The target was a bacterial SinR family protein.

Target sequence: MSKIFLITYDLKEPGQDYSDLYEAIKGLGDWQHPLESVWMVKVNDFIVAQNIYDTLRPQIDENDLLFIVDITDRNRQGWLSKTVWTWLNKE

Starting minibinder sequence: EYRASLSELEDILSDLQQRARNVIEAGKSGKISAKEAYKRLIRLRSRINLIKSPIKQQIEYEAQQQ

In silico complex, binder last:
């Protein structure tokens, strides 16, 4: 049993090294990075958006923006790779 | 809705901590590079931090059930 969260951000210093943020996102669970500023992660079903926020917030600066939403079983549509859609629709 | 018990959450934490110790040992013994060990440790730290709040919340919940 798992949930899928969409994670999106606006990082204000584009030349800065954000590799630790990216590794932190990858550590949350099984992941996809379908858009430059958008990640999707599968996590245990007891996880809520606040838990992900608290984990990631320390990895970004005060000026950076971060938004997290549970997209499990929500009506979704987009133009994305077949790999991402297969991953989204599995379980 | 699924609610994890404190025992389940503590088992998950214990496993993640053991994985972190194993990664540290693999880096020290040269089985993996220092760069690879660092990446794996960041990912494990992220997973551990992810469940801290659920553990804390479950401890408080069980204390109130007394």
């Amino acid at each position: 049993m798992s949930k899928i969260f969409l994670i999106t951000y606006d990082l204000k210093e584009p030349g800065q090294d954000y590799s630790d943020l990216y590794e932190a996102i990858k550590g949350l669970g099984d992941w996809q990075h379908p858009l430059e500023s958008v990640w999707m992660v599968k996590v245990n079903d007891f996880i809520v958006a606040q838990n992900i926020y608290d984990t990631l917030r320390p990895q970004i600066d005060e000026n950076d923006l971060l938004f997290i939403v549970d997209i499990t079983d929500r009506n979704r549509q987009g133009w994305l790779s077949k790999t991402v859609w297969t991953w989204l629709n599995k379980e | 809705e699924y609610r994890a018990s404190l025992s389940e959450l503590e088992d998950i934490l214990s496993d993640l901590q053991q994985r972190a110790r194993n990664v540290i040992e693999a880096g020290k013994s040269g089985k993996i590079s220092a760069k690879e060990a660092y990446k794996r440790l960041i990912r494990l730290r992220s997973r551990i931090n992810l469940i801290k709040s659920p553990i804390k919340q479950q401890i408080e919940y069980e204390a109130q059930q007394q």

All structures and binding outcomes here are computed predictions, with no laboratory measurements behind them.

## Round 1: A4P and R47K

With A4P in the binder's N-terminal loop and R47K in helix 2, the design was predicted to bind better than the starting sequence. Proline rested against target Phe46, as alanine had. Binder Arg47 had leaned on target Leu28 and hydrogen-bonded to the backbones of Gly27 and Leu28, and lysine kept only the Leu28 bond. Binder Asn49 also came to meet target Thr55.

Proline may have stiffened the loop, but the contacts did not clearly explain the gain or assign it to either mutation. This variant became the template, the design on which further mutations were made.

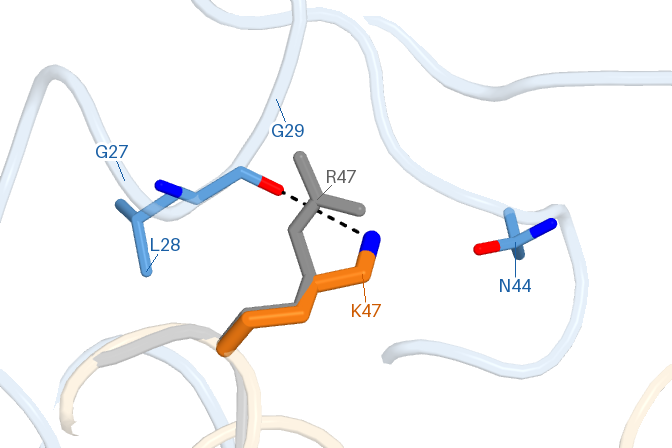
R47K near target Gly27, Leu28, Gly29 and Asn44, with the old side chain in gray, the new one in orange and target residues in blue. These views use one predicted model apiece and draw its polar contacts as dashes; a bond that most other predictions lack is treated as absent in the text.

## Round 2: Y2R and S46A

Y2R in the loop and S46A in helix 2 were together expected to enhance affinity. Binder Tyr2 had lain against target Lys3, Asp45 and Phe46, whereas arginine formed a salt bridge with Asp45. Binder Glu1 also gained a salt bridge to target Lys3. At position 46, alanine gave up serine's hydrogen bond to the backbone of target Ala24 but still fitted against Ala24 and Gly27.

Better charge pairing at the N-terminus was a plausible cause, though the mutations were not separated. Both were carried into the new template.

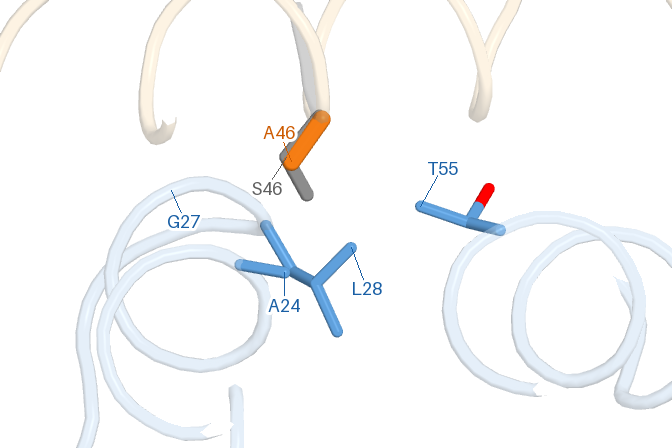
S46A beside target Ala24, Gly27, Leu28 and Thr55.

## Round 3: I12A and A46M

Combining I12A in helix 1 with A46M gave a design predicted to bind far worse than the template. Alanine at 12 no longer reached target Phe46. Methionine stayed against target Ala24 and Gly27 and extended to Thr55, while binder Tyr38 lost its hydrogen bond to target Asp20. Uncovering the aromatic ring could have been costly, as could adding bulk where binder and target helices lay close together. Neither mutation was kept.

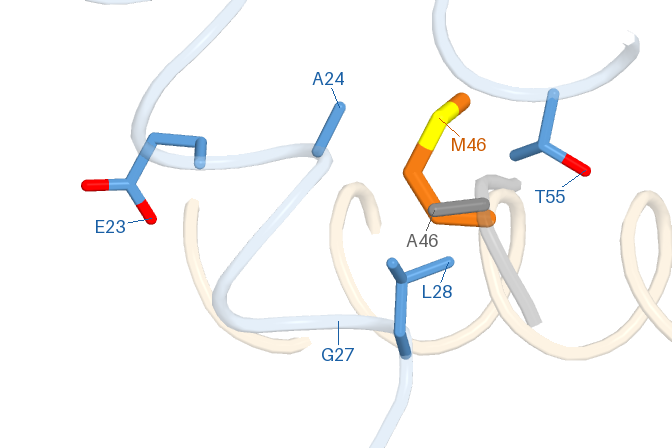
A46M with target Glu23, Ala24, Gly27, Leu28 and Thr55.

## Round 4: I12V and I42Y

The variant carrying I12V and the helix 2 mutation I42Y underperformed in silico. Valine, just one carbon smaller than isoleucine, lost target Phe46 and only grazed Asn44. Tyrosine at 42 retained the contact with target Glu23, reached Asp20 and hydrogen-bonded to Gln59, but binder Tyr38 parted from Asp20. The new contacts apparently did not repay the lost ones, and the template stood.

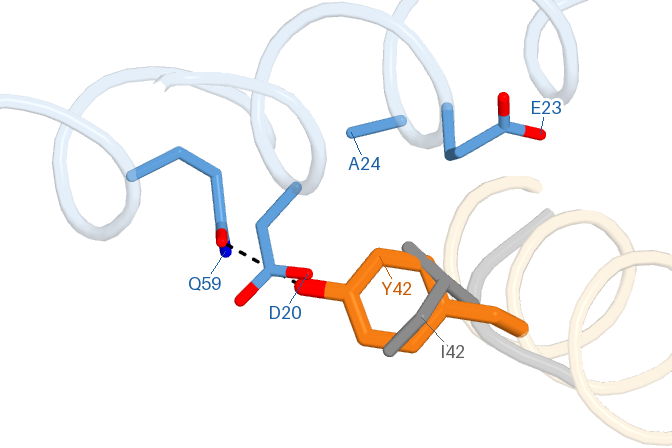
I42Y among target Asp20, Glu23, Ala24 and Gln59.

## Round 5: I51M and Q57D

I51M and Q57D, both in helix 2, left predicted binding about the same. Methionine took over isoleucine's contact with target Phe46, suggesting that this position could accept another hydrophobic shape. Binder residue 57 had no lasting contact with the target as either glutamine or aspartate. The pair was not adopted.

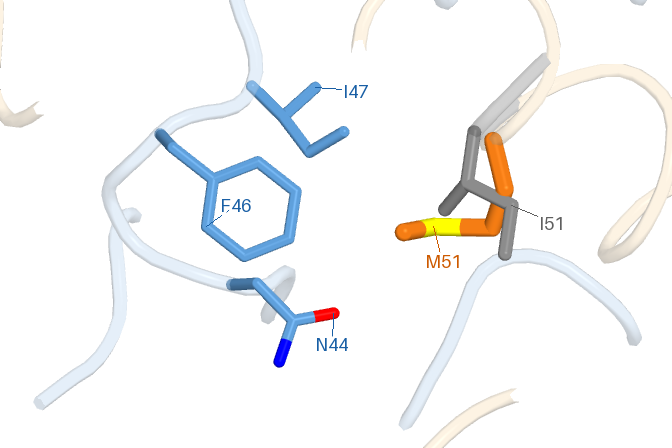
I51M next to target Asn44, Phe46 and Ile47.

## Round 6: R2K and K47L

R2K with K47L was expected to make a much weaker binder. Lysine at 2 stayed beside target Asp45 but, despite its positive charge, did not reproduce the salt bridge. In the template, binder Lys47 hydrogen-bonded to both target Asn44 and the Leu28 backbone. Leucine's side chain cannot donate such bonds, and it merely brushed target Gly27 and Leu28. Binder Glu8 and Ile51 also came away from target Phe46. Either mutation could have driven the decline, and both were discarded.

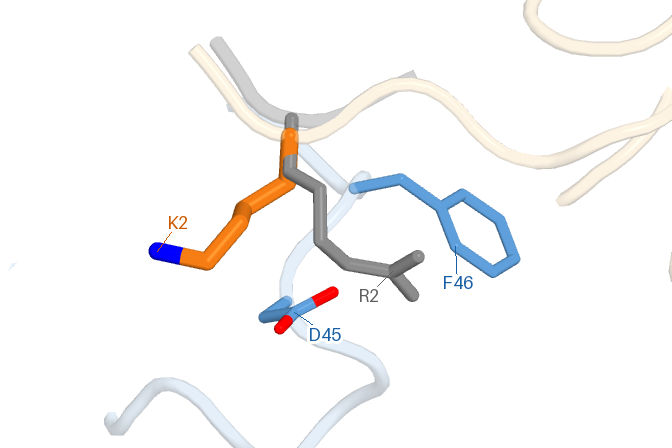
R2K alongside target Asp45 and Phe46.

## Round 7: R2M and R43L

The next pair, R2M and R43L, was expected to reduce affinity sharply. Methionine at 2 lost the salt bridge to target Asp45, and the bridge from binder Glu1 to target Lys3 disappeared too. In helix 2, leucine at 43 still covered target Glu23, Lys26 and Gly27. It removed a positive charge from the vicinity of Lys26, but also the salt bridge to Glu23. The lost charge pairs probably outweighed any relief from repulsion, and the template was retained.

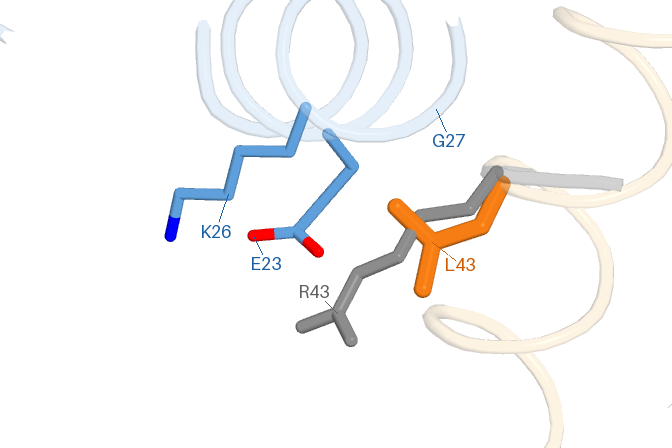
R43L facing target Glu23, Lys26 and Gly27.

## Round 8: K47M and P54Q

A design with K47M and P54Q in helix 2 underperformed by a wide margin in silico. Glutamine at 54 added hydrogen bonds to target Asn51 and the Phe46 backbone, and neighbouring binder Ser53 bonded to target Asn51 and Asp54. Methionine at 47, however, lost lysine's hydrogen bonds, and binder Arg2 separated from target Asp45. The resemblance to round 6 suggested that these polar anchors mattered more than the added bonds. The mutations were dropped.

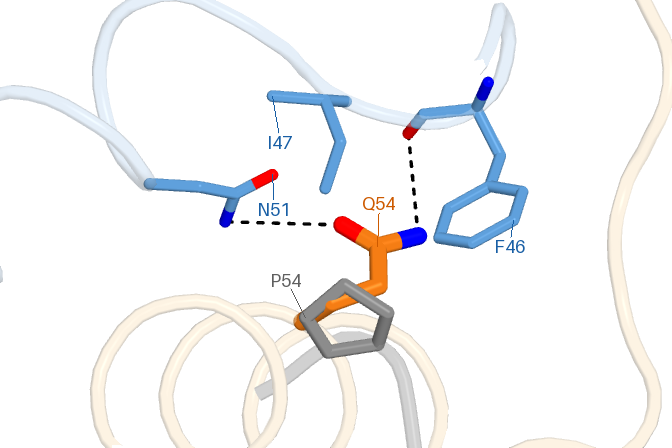
P54Q near target Phe46, Ile47 and Asn51.

## Round 9: R2Y and P4A

R2Y and P4A restored the starting loop sequence, and the result was predicted to bind worse than the template. Tyrosine touched target Asp45 but offered no charge to pair with it. Alanine at 4 met target Phe46 as proline had, although binder Glu8 lost that contact. The missing salt bridge was the likeliest explanation, and Arg2 and Pro4 remained in the template.

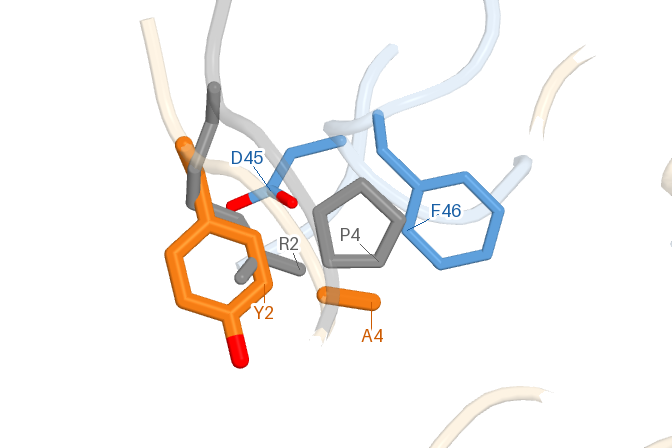
R2Y and P4A with target Asp45 and Phe46.

## Round 10: P54A and Q64A

Little change in affinity was expected from P54A and Q64A, both in the later part of helix 2. Alanine at 54 kept target Phe46 and let go of Asn51, while binder Ser53 picked up hydrogen bonds to target Asn51 and Asp54, perhaps in compensation. Position 64 made no stable target contact before or after. The template was unchanged.

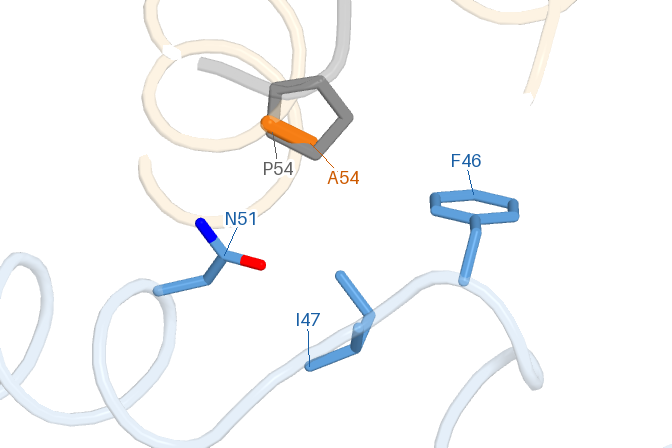
P54A beside target Phe46, Ile47 and Asn51.

## Round 11: E8K and K47I

With E8K in helix 1 and K47I, the binder was predicted to bind far worse. Binder Glu8 had rested on target Phe46, close to the like charge of Asp45. Lysine removed that repulsion but only skimmed target Asn44 and Phe46. Isoleucine at 47 sat against target Gly27 without the hydrogen bonds to Leu28 and Asn44.

Leucine, methionine and isoleucine at 47 had now each accompanied a large decline. That pointed to a need for a hydrogen-bond donor, although each came with a second mutation. The pair was rejected.

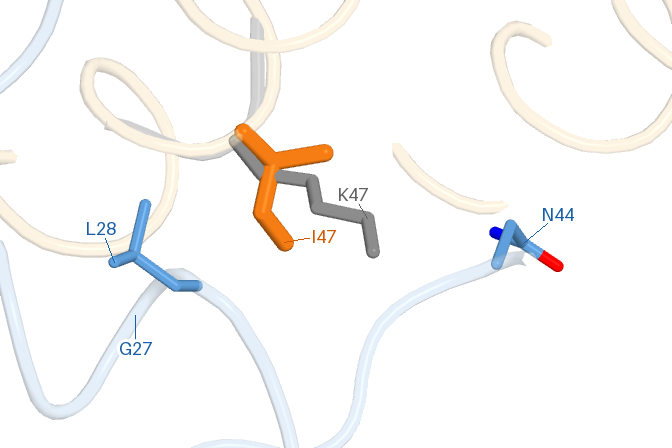
K47I near target Gly27, Leu28 and Asn44.

## Round 12: E1D and I59V

E1D at the N-terminus and I59V in helix 2 performed on a par with the template in silico. Aspartate preserved both the salt bridge to target Lys3 and the contact with Val48, so the negative charge seemed to matter more than side-chain length. Binder residue 59 held no consistent contact in either form. Neither mutation went forward.

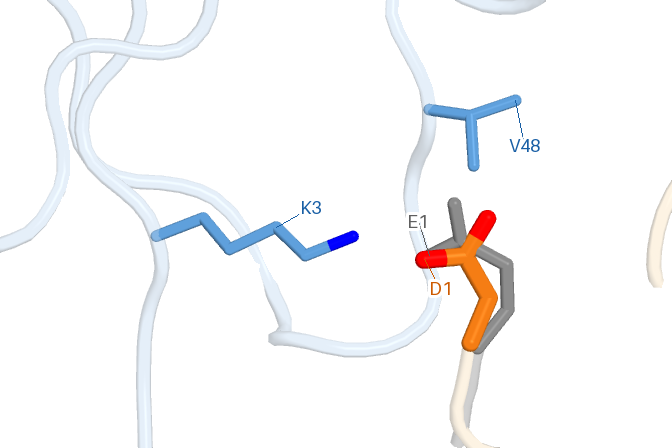
E1D with target Lys3 and Val48.

## Round 13: P4A and P54A

Replacing both prolines, through P4A and P54A, was predicted to leave binding roughly unchanged. Binder Ala4 still met target Phe46. Ala54 made only glancing contact with target Ile47 and Asn51, and binder Ser53 again bonded to target Asn51 and Asp54. Neither proline appeared essential, which strengthened the case against R2Y in round 9. The template stayed as it was.

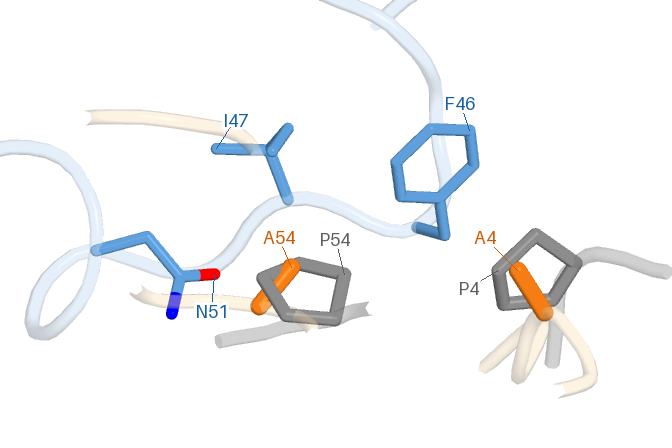
P54A and P4A around target Phe46, Ile47 and Asn51.

## Round 14: R45N and L50Q

The helix 2 mutations R45N and L50Q were expected to yield a far weaker binder. The variant could not be placed reliably on the target, so its contacts were unknown. In the template, binder Arg45 only grazed target Gln59, whereas Leu50 nestled among target Leu28, Ile47, Asn51 and Ile52, with its backbone hydrogen-bonded to Thr55. Putting a polar amide into that largely hydrophobic pocket was the more probable cause. Both mutations were set aside.

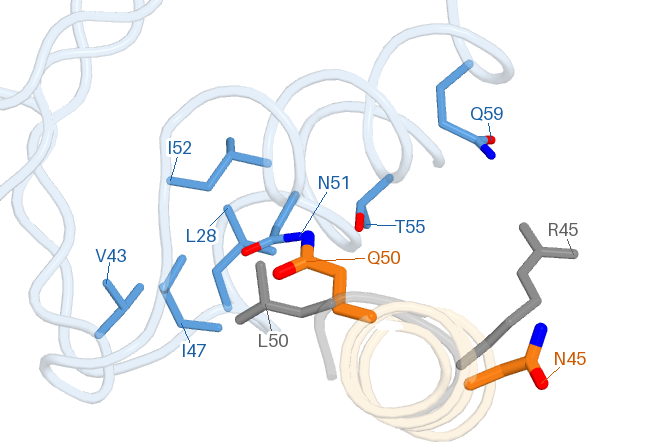
L50Q and R45N, with the variant laid onto the template's pose, among target Leu28, Val43, Ile47, Asn51, Ile52, Thr55 and Gln59.

## Round 15: R45L and S53H

R45L and S53H, also in helix 2, gave a design predicted to bind about as well as the template. Leucine lost arginine's faint contact with target Gln59, and histidine only lightly touched target Asn51 and Asp54. Binder Arg45 thus looked dispensable, further implicating L50Q in the previous round. The pair was not retained.

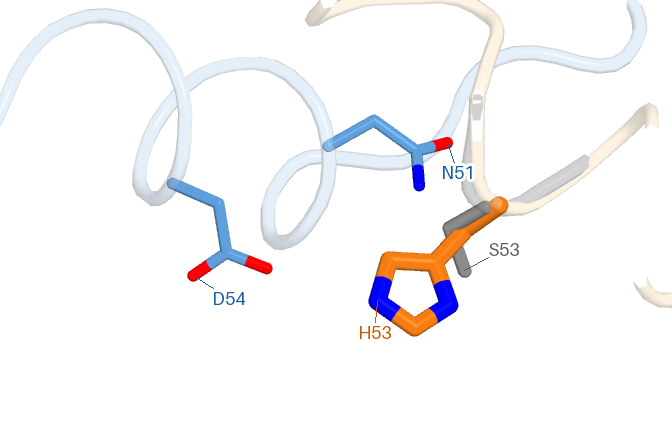
S53H next to target Asn51 and Asp54.

## Round 16: E8R and I42L

Together, E8R and I42L were expected to reduce affinity greatly. Arginine at 8 replaced the like-charge approach to target Asp45 with a salt bridge and stayed against Phe46. Leucine at 42 kept target Glu23 and added Asp20. The visible loss was the hydrogen bond from binder Lys47 to target Asn44, and the contacts did not readily account for so large a decline. The template was kept.

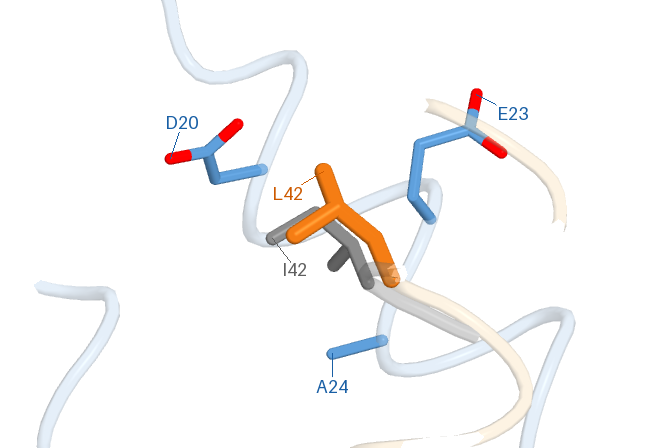
I42L facing target Asp20, Glu23 and Ala24.

## Round 17: R2F and P4V

The loop variant with R2F and P4V underperformed the template in silico. Valine maintained the contact with target Phe46, but phenylalanine at 2 lost Asp45 and scarcely reached Phe46. The salt bridge between binder Glu1 and target Lys3 also vanished. As with tyrosine, an aromatic ring seemed a poor substitute for arginine's charge pairing. Neither mutation was adopted.

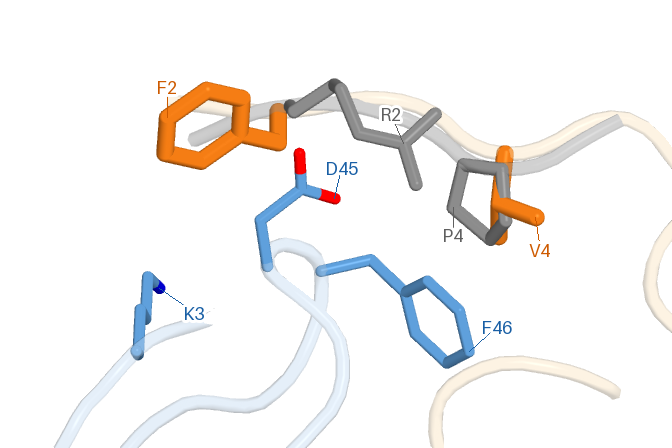
R2F and P4V near target Lys3, Asp45 and Phe46.

## The resulting design

The best design overall was the template from round 2, carrying Y2R, A4P, S46A and R47K. It was predicted to bind far better than the starting minibinder, and its interface was modelled with confidence.

Final sequence: ERRPSLSELEDILSDLQQRARNVIEAGKSGKISAKEAYKRLIRLRAKINLIKSPIKQQIEYEAQQQ

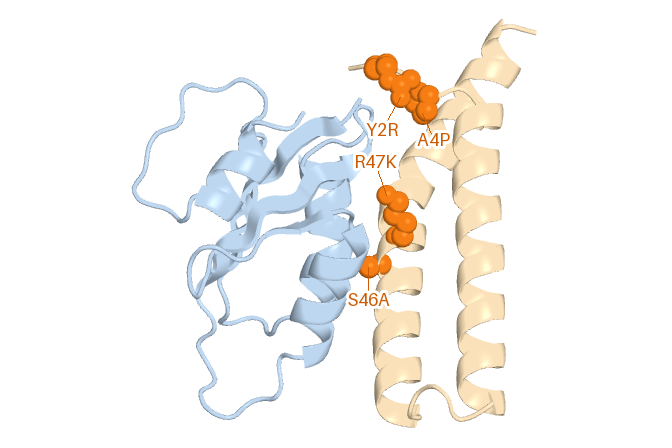
The whole final complex, with the target in pale blue, the binder in pale orange and the side chains that differ from the start as orange spheres.

## What the predictions favored

The predictions favored a hydrophobic centre, with binder Leu50 in the pocket lined by target Leu28, Ile47 and Ile52, and binder residues 4, 9, 12, 51 and 54 gathered around target Phe46. Isoleucine was preferred at 12, and a small side chain at 46, opposite target Ala24 and Gly27.

Around that centre they favored specific polar partners: an acid at binder position 1 for target Lys3, arginine at 2 for Asp45, arginine at 43 for Glu23, and lysine at 47 for Asn44 and the Leu28 backbone. Binder positions 4, 45, 51, 53, 54, 57, 59 and 64 each tolerated a substitution with little predicted change.

Because mutations came in pairs, these preferences were inferences. On that evidence, the changes to avoid in the binder were a polar residue at 50, a hydrophobic one at 47, a shorter one at 12, bulk at 46, and the loss of arginine at 2 or 43. Designs with a positive charge at 8 or a replacement for Ile42 were also predicted to bind worse, even when they gained a salt bridge or hydrogen bond.